Designing a minibinder for a RelE/ParE family toxin

This site poses a mixed chemical problem: greasy side chains lie among charged ones, across helices, loops and a strand. A binder must cover the nonpolar surface while compensating any polar groups it takes away from water.

The target is a type II toxin-antitoxin system RelE/ParE family toxin: MLRELLRLPRPVVERIQQTVESLSLDPRPPGAKKLTAREGYRVRVGNYRILYLVEDKSKLVRIYRLGDRKDVYR

The starting minibinder has 77 residues: ESWRERVRRFVAEARAEVERRAAAAGGGSSLPAQLLPADPDSSPLPLVAPAPGSASPDDRRFVREVIRRYFRLLLEQ

The predicted pose of the binder on its target:
């Protein structure tokens, strides 16, 4: 996933960073949408999506996918 | 030292600090054992901090700072 992150414009990466930090405060913010075809949630950062799981037992948010909205659900 | 080696070293240091905090708390720490991906080239994005209410304010500040430094390091390439 590092390769995908490094291909993004730096301002987009900075917004992603801020979004990731905010999930540590509230893993289910108003803009998050629970996915129906797969587990977890997504939040939007411009044209990109962050897909993540909330693992309540281990008390963490696990980000498992980042990508352009056209490609992230593949 | 290559950029990738710096990233891996930072990940190892963050993991060691998580372990130190867990030991100091007598095993009661709510920090995840692997906060950052072990292999940044093949792993998903970093694990995010514990859910709200699951970690002390100090641990939350630590996790946010680790995440900030990790992204800063990624952008230095």
């Amino acid at each position: 996933m590092l390769r995908e992150l490094l291909r993004l414009p730096r301002p987009v990466v900075e917004r992603i960073q801020q979004t990731v930090e905010s999930l540590s405060l509230d893993p289910r913010p108003p803009g998050a949408k629970k996915l129906t075809a797969r587990e977890g949630y997504r939040v939007r950062v411009g044209n990109y999506r962050i897909l993540y799981l909330v693992e309540d037992k281990s008390k963490l948010v696990r980000i498992y996918r980042l990508g352009d909205r056209k490609d992230v659900y593949r | 030292e290559s950029w990738r080696e710096r990233v891996r070293r930072f990940v190892a240091e963050a993991r060691a600090e998580v372990e130190r905090r867990a030991a100091a708390a007598g095993g009661g720490s709510s920090l995840p054992a692997q906060l950052l991906p072990a292999d940044p080239d093949s792993s998903p994005l970093p694990l995010v901090a514990p859910a709200p209410g699951s970690a002390s304010p100090d641990d939350r500040r630590f996790v946010r700072e680790v995440i900030r430094r990790y992204f800063r390091l990624l952008l230095e390439q």

All structures and binding effects here are computed, not measured. Initially, the binder's second helix lies against the target's helices, and its strand runs near the target's. Each step modifies the running best. Target residues are called so, and all others are the binder's.

Q: Does P50→V undermine what the starting design already does well?

A: No, it is predicted to keep pace. Like proline, valine at this loop position only grazes target S24 and K59. The starting design stays.

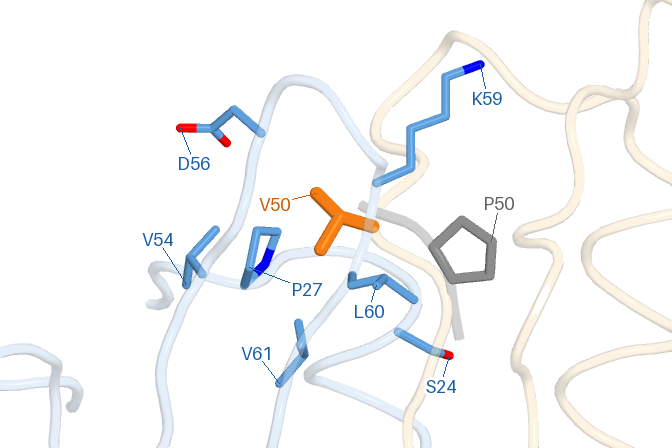
P50→V near target S24 and K59, with the old side chain gray, the new orange and target residues blue. Throughout, dashed lines are the polar contacts of just the one model drawn; the text goes by what most predictions agree on, which may be fewer bonds.

Q: Would L47→V strengthen the binder's grip?

A: No, predicted binding stays roughly where it was. This strand position gains packing against target V20 and V61 and a backbone hydrogen bond to the latter. A51 loses its backbone bond to target K59, perhaps cancelling the gain. The substitution is not kept.

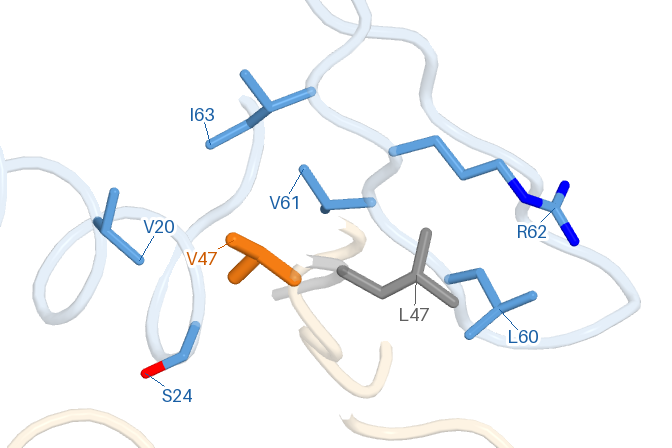
L47→V near target V20 and V61.

Q: Does the variant with S43→P, V48→F and R68→E bind more tightly than the running best?

A: No; predicted binding is weaker. Helical R68 had rested against target E21, which glutamate might repel, but the variant cannot be placed reliably, so the cause stays open.

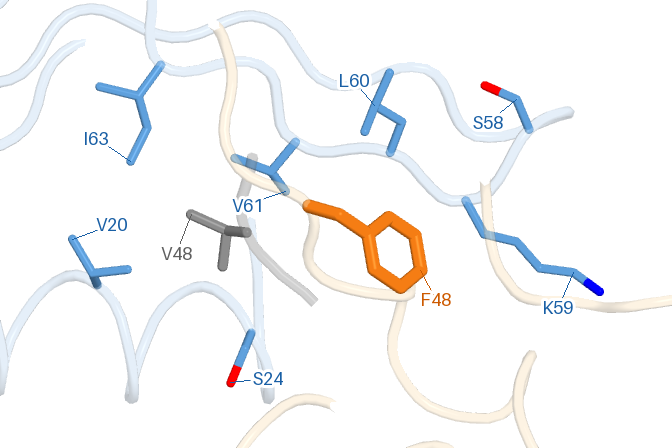
V48→F near target S24, L60 and V61.

Q: If the P44→E variant were made, would it lose grip?

A: No, its grip is expected to stay about the same. The loop glutamate forms a salt bridge with target R62 and leans on target Y64, yet brings no clear benefit. Proline stays.

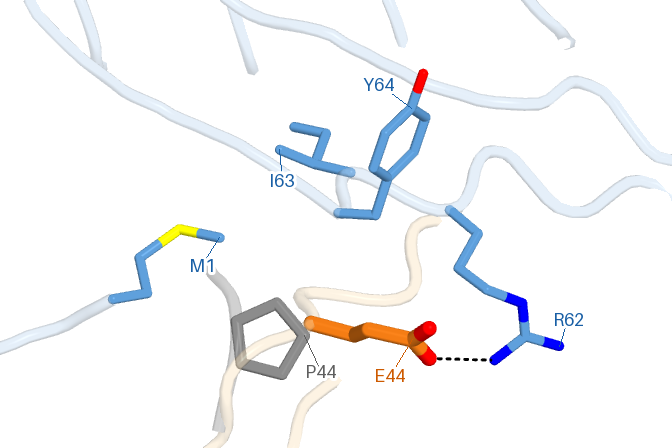
P44→E near target R62 and Y64.

Q: Do P44→S, L47→A, L74→F and L75→F undermine the running best?

A: Yes, severely, in the prediction. The helical leucines at 74 and 75 had covered target L2, R10 and V13. Rings may fit poorly there, but with no dependable bound structure, no single substitution can be blamed.

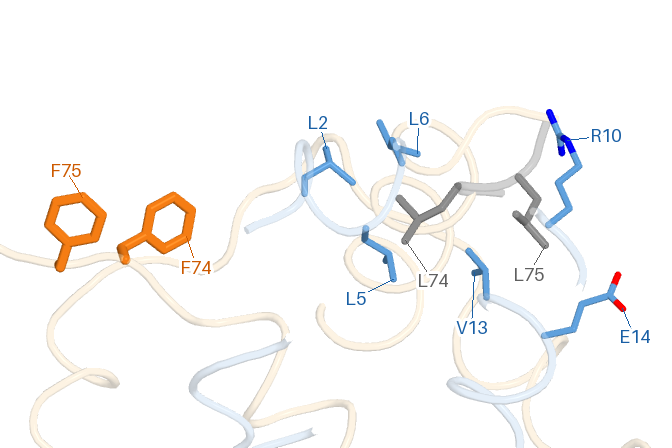
L74→F and L75→F, overlaid on the earlier pose, near target L2, R10 and V13.

Q: Would L47→V, V48→P, P50→V and R60→E strengthen the grip?

A: Yes, they strengthen predicted binding, and all four carry forward. V47 nestles against target V20 and I63 and bonds backbone to backbone with target V61. V50 makes a similar bond to target S24, and both V50 and helical E60 now meet target L25. P48 makes little contact. Neither valine helped alone, so the gain probably involves P48, E60 or the combination.

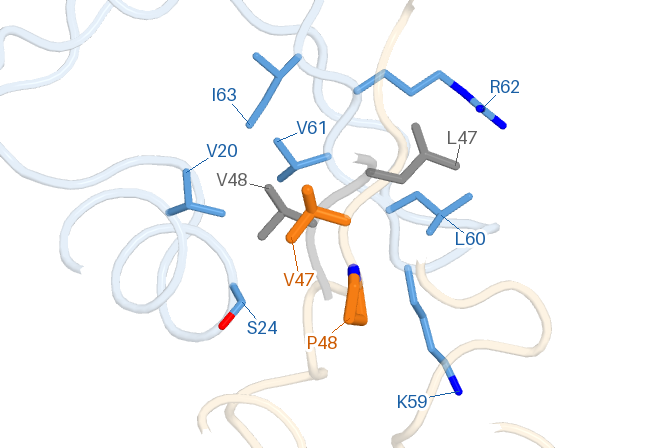
L47→V and V48→P near target V20, V61 and I63.

Q: Does the variant with L45→Y, P52→M and L74→Y bind more tightly?

A: No; modelled binding is weaker. M52 and Y74 reach more of the target, but the binder shifts, position 45 loses its backbone bond to target I63, and S29, P32 and Q34 give up contacts at target K59 and L60. The larger side chains may disturb the strand's alignment.

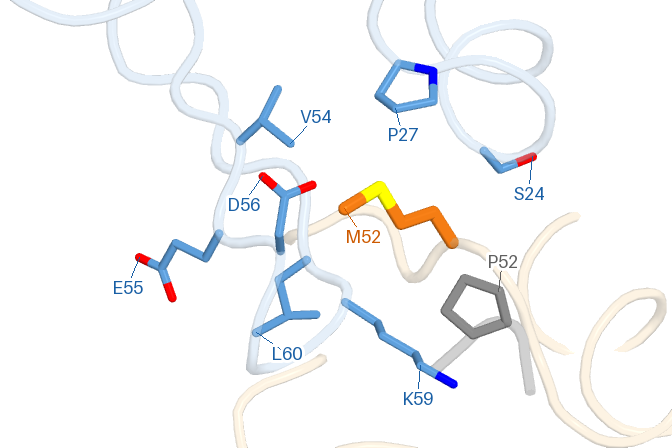
P52→M near target P27, V54 and K59, with the old binder overlaid on the new pose.

Q: If the P40→S variant were made, would it lose grip?

A: Yes, its predicted grip would loosen sharply, leaving no trustworthy placement. P40 only brushes target L2, so contacts do not explain this. Proline's rigidity may hold the loop in shape.

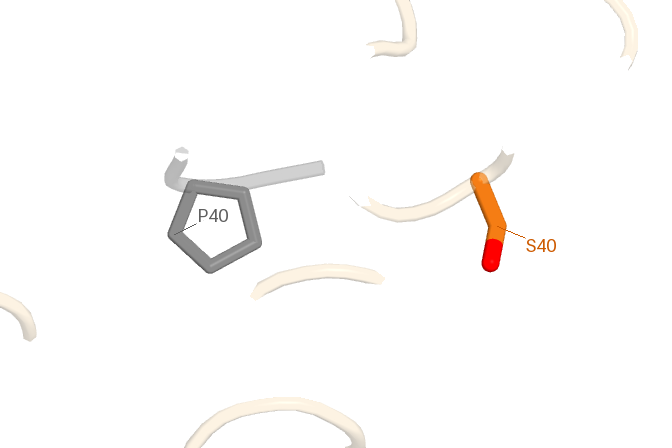
P40→S overlaid on the earlier pose, with no target residue close enough to draw.

Q: Does P44→E undermine the present running best?

A: No, it builds on it, improving predicted binding, and is kept. P44 already lies against target R62 and Y64; glutamate preserves both contacts and adds a salt bridge to the arginine. The same substitution was neutral earlier, so the four substitutions adopted since may position it better.

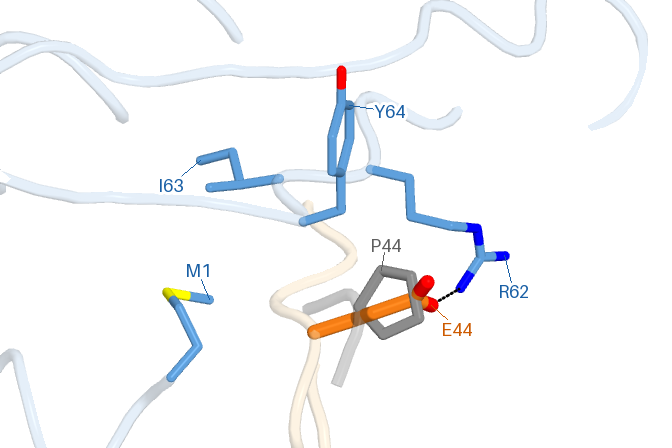
P44→E beside target R62, I63 and Y64.

Q: Would S30→D, S42→V, E44→Y and A49→L strengthen the grip?

A: No, they weaken the computed grip. L49 reaches target P27 and D30 hydrogen-bonds to target K59, but uncharged Y44 cannot keep the salt bridge to target R62. That loss is a plausible cause, though it is not isolated.

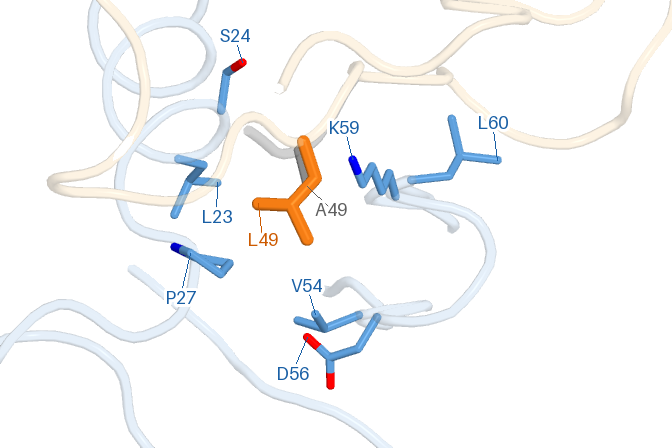
A49→L near target P27, K59 and L60.

Q: Does the variant with Q34→N, P46→R and A51→P bind more tightly?

A: Yes, it is predicted to, and it becomes the running best. In the loop, P51 meets target P27, where alanine had no steady contact. On the strand, R46 lies along target L60 and R62, while the shorter N34 loses a hydrogen bond to that arginine. Elsewhere, R64 gains a salt bridge with target E21. The credit belongs to the set.

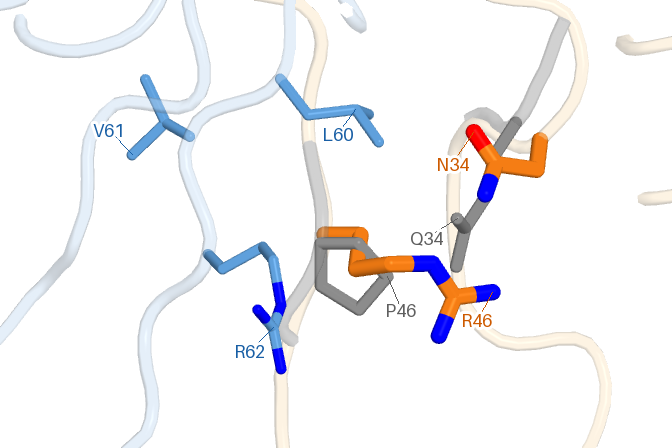
P46→R and Q34→N near target L60, V61 and R62.

Q: If the P48→Y variant were made, would it lose grip?

A: Yes, its modelled grip would loosen greatly. The backbone hydrogen bond to target S24 survives, and S29 losing its bond to target K59 hardly explains so large a drop. Proline may favor a backbone shape that suits this strand.

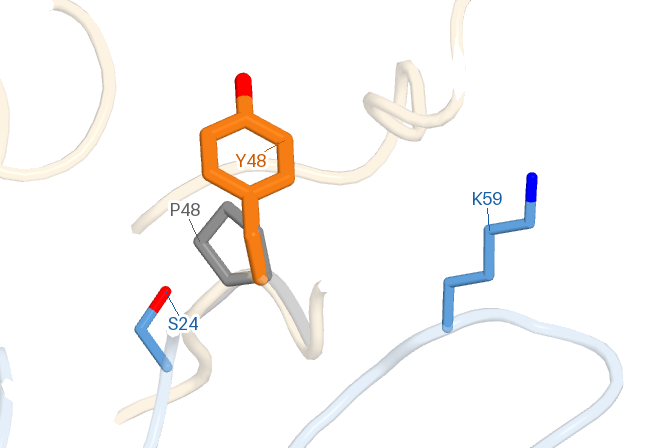
P48→Y near target S24 and K59.

Q: Does L45→I undermine what the running best does well?

A: Yes, it greatly undermines predicted binding. Isoleucine keeps the backbone bond to target I63 but touches target M1 in place of target V20, and R46 sits close to the like charge of target R62. Branching nearer the backbone may fit this nonpolar patch less well.

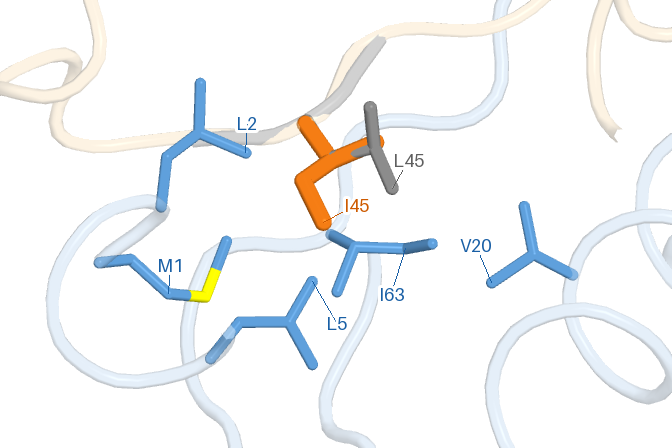
L45→I near target M1, L2, V20 and I63.

Q: Would R46→N, V50→L, E60→T and R68→E strengthen the grip?

A: No, computed binding is about level, and none is adopted. N46 lets go of target R62 and L50 of target L25, which T60 still touches. E68 replaces a salt bridge to target E21 with a like-charge encounter. New packing elsewhere, including I67 against target V20, may compensate.

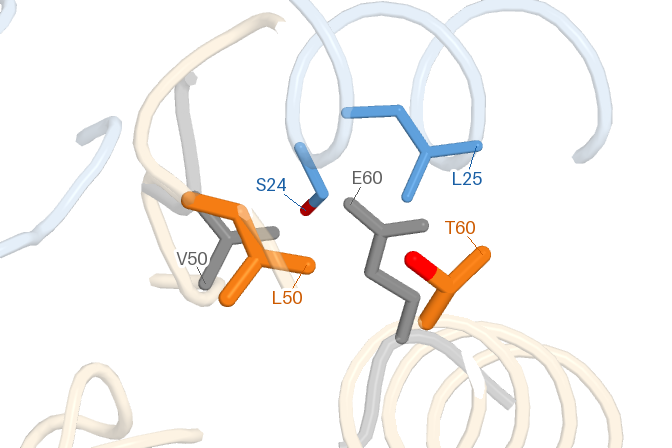
V50→L and E60→T near target S24 and L25.

Q: Does the variant with L45→P, P51→V and R68→E bind more tightly?

A: No; predicted binding is far weaker. Position 45 again loses target V20, V51 leaves target P27 for target K59, and E68 faces the negative target E21. Since R68→E was tolerated in the previous combination and L45→I was costly alone, position 45 is the likeliest cause.

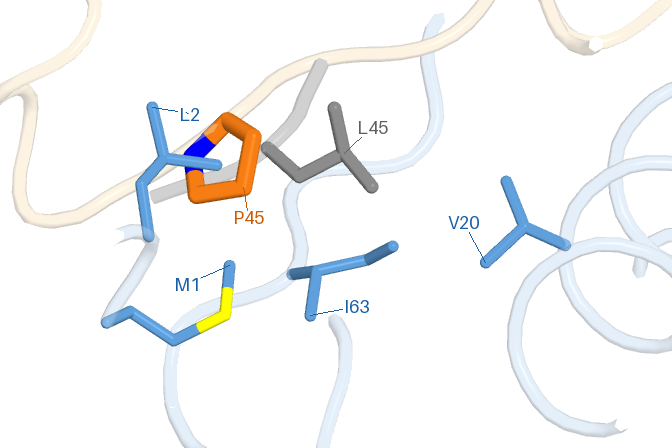
L45→P near target L2, V20 and I63.

Q: If the variant with P51→W, R68→E and F71→H were made, would it lose grip?

A: Yes, its grip is expected to loosen drastically, and no reliable complex emerges. Helical F71 had spanned target L5, V13, Q17 and V20, a largely greasy surface that polar histidine may suit poorly. Bulk at 51 and the charge reversal at 68 could also contribute.

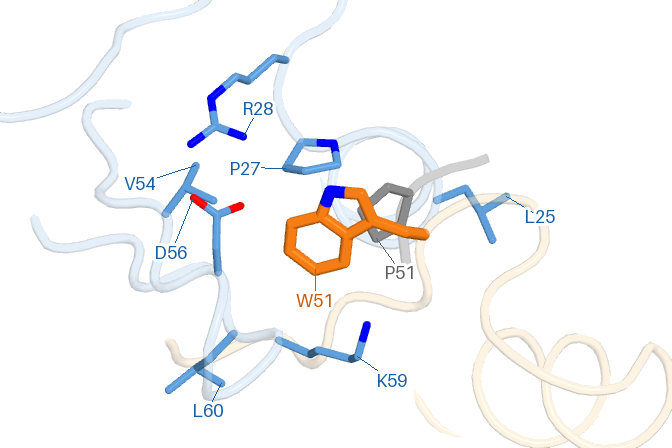
P51→W near target L25, P27 and K59.

The best design overall carries Q34→N, P44→E, P46→R, L47→V, V48→P, P50→V, A51→P and R60→E, and is predicted to bind far better than the start, with a confidently modelled interface.

Its sequence is: ESWRERVRRFVAEARAEVERRAAAAGGGSSLPANLLPADPDSSELRVPAVPPGSASPDDERFVREVIRRYFRLLLEQ

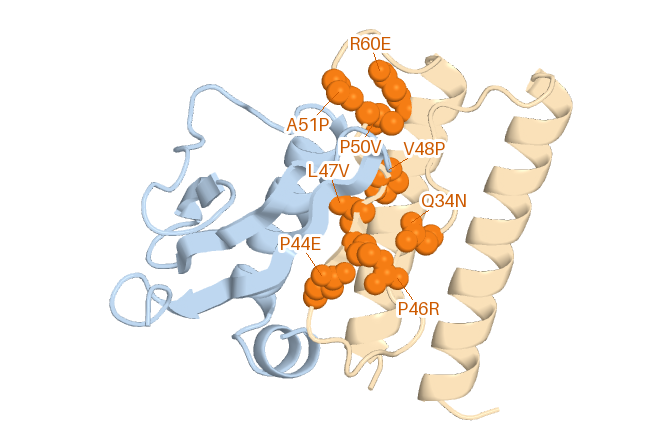
The final complex, with the target pale blue, the binder pale orange and side chains that differ from the start as orange spheres.

The predictions favor a binder that pairs with the target's strand, with backbone bonds from positions 45, 47 and 49 to target I63, V61 and K59. They favor leucine at 45, reaching target V20, and, in this setting, glutamate at 44 facing target R62. Compact valines at 47 and 50 and proline at 51 cover target V20, L25 and P27, though they are supported only in combination. On the second helix, the favored design sets nonpolar F71, L74 and L75 against the target's helices, with positive R64 and R68 beside target E21; the charge at 68 appears negotiable.

The predictions argue against replacing L45, even with its isomer, against giving up the prolines at 40 and 48, however little they touch, and against adding bulky side chains simply to gain contact.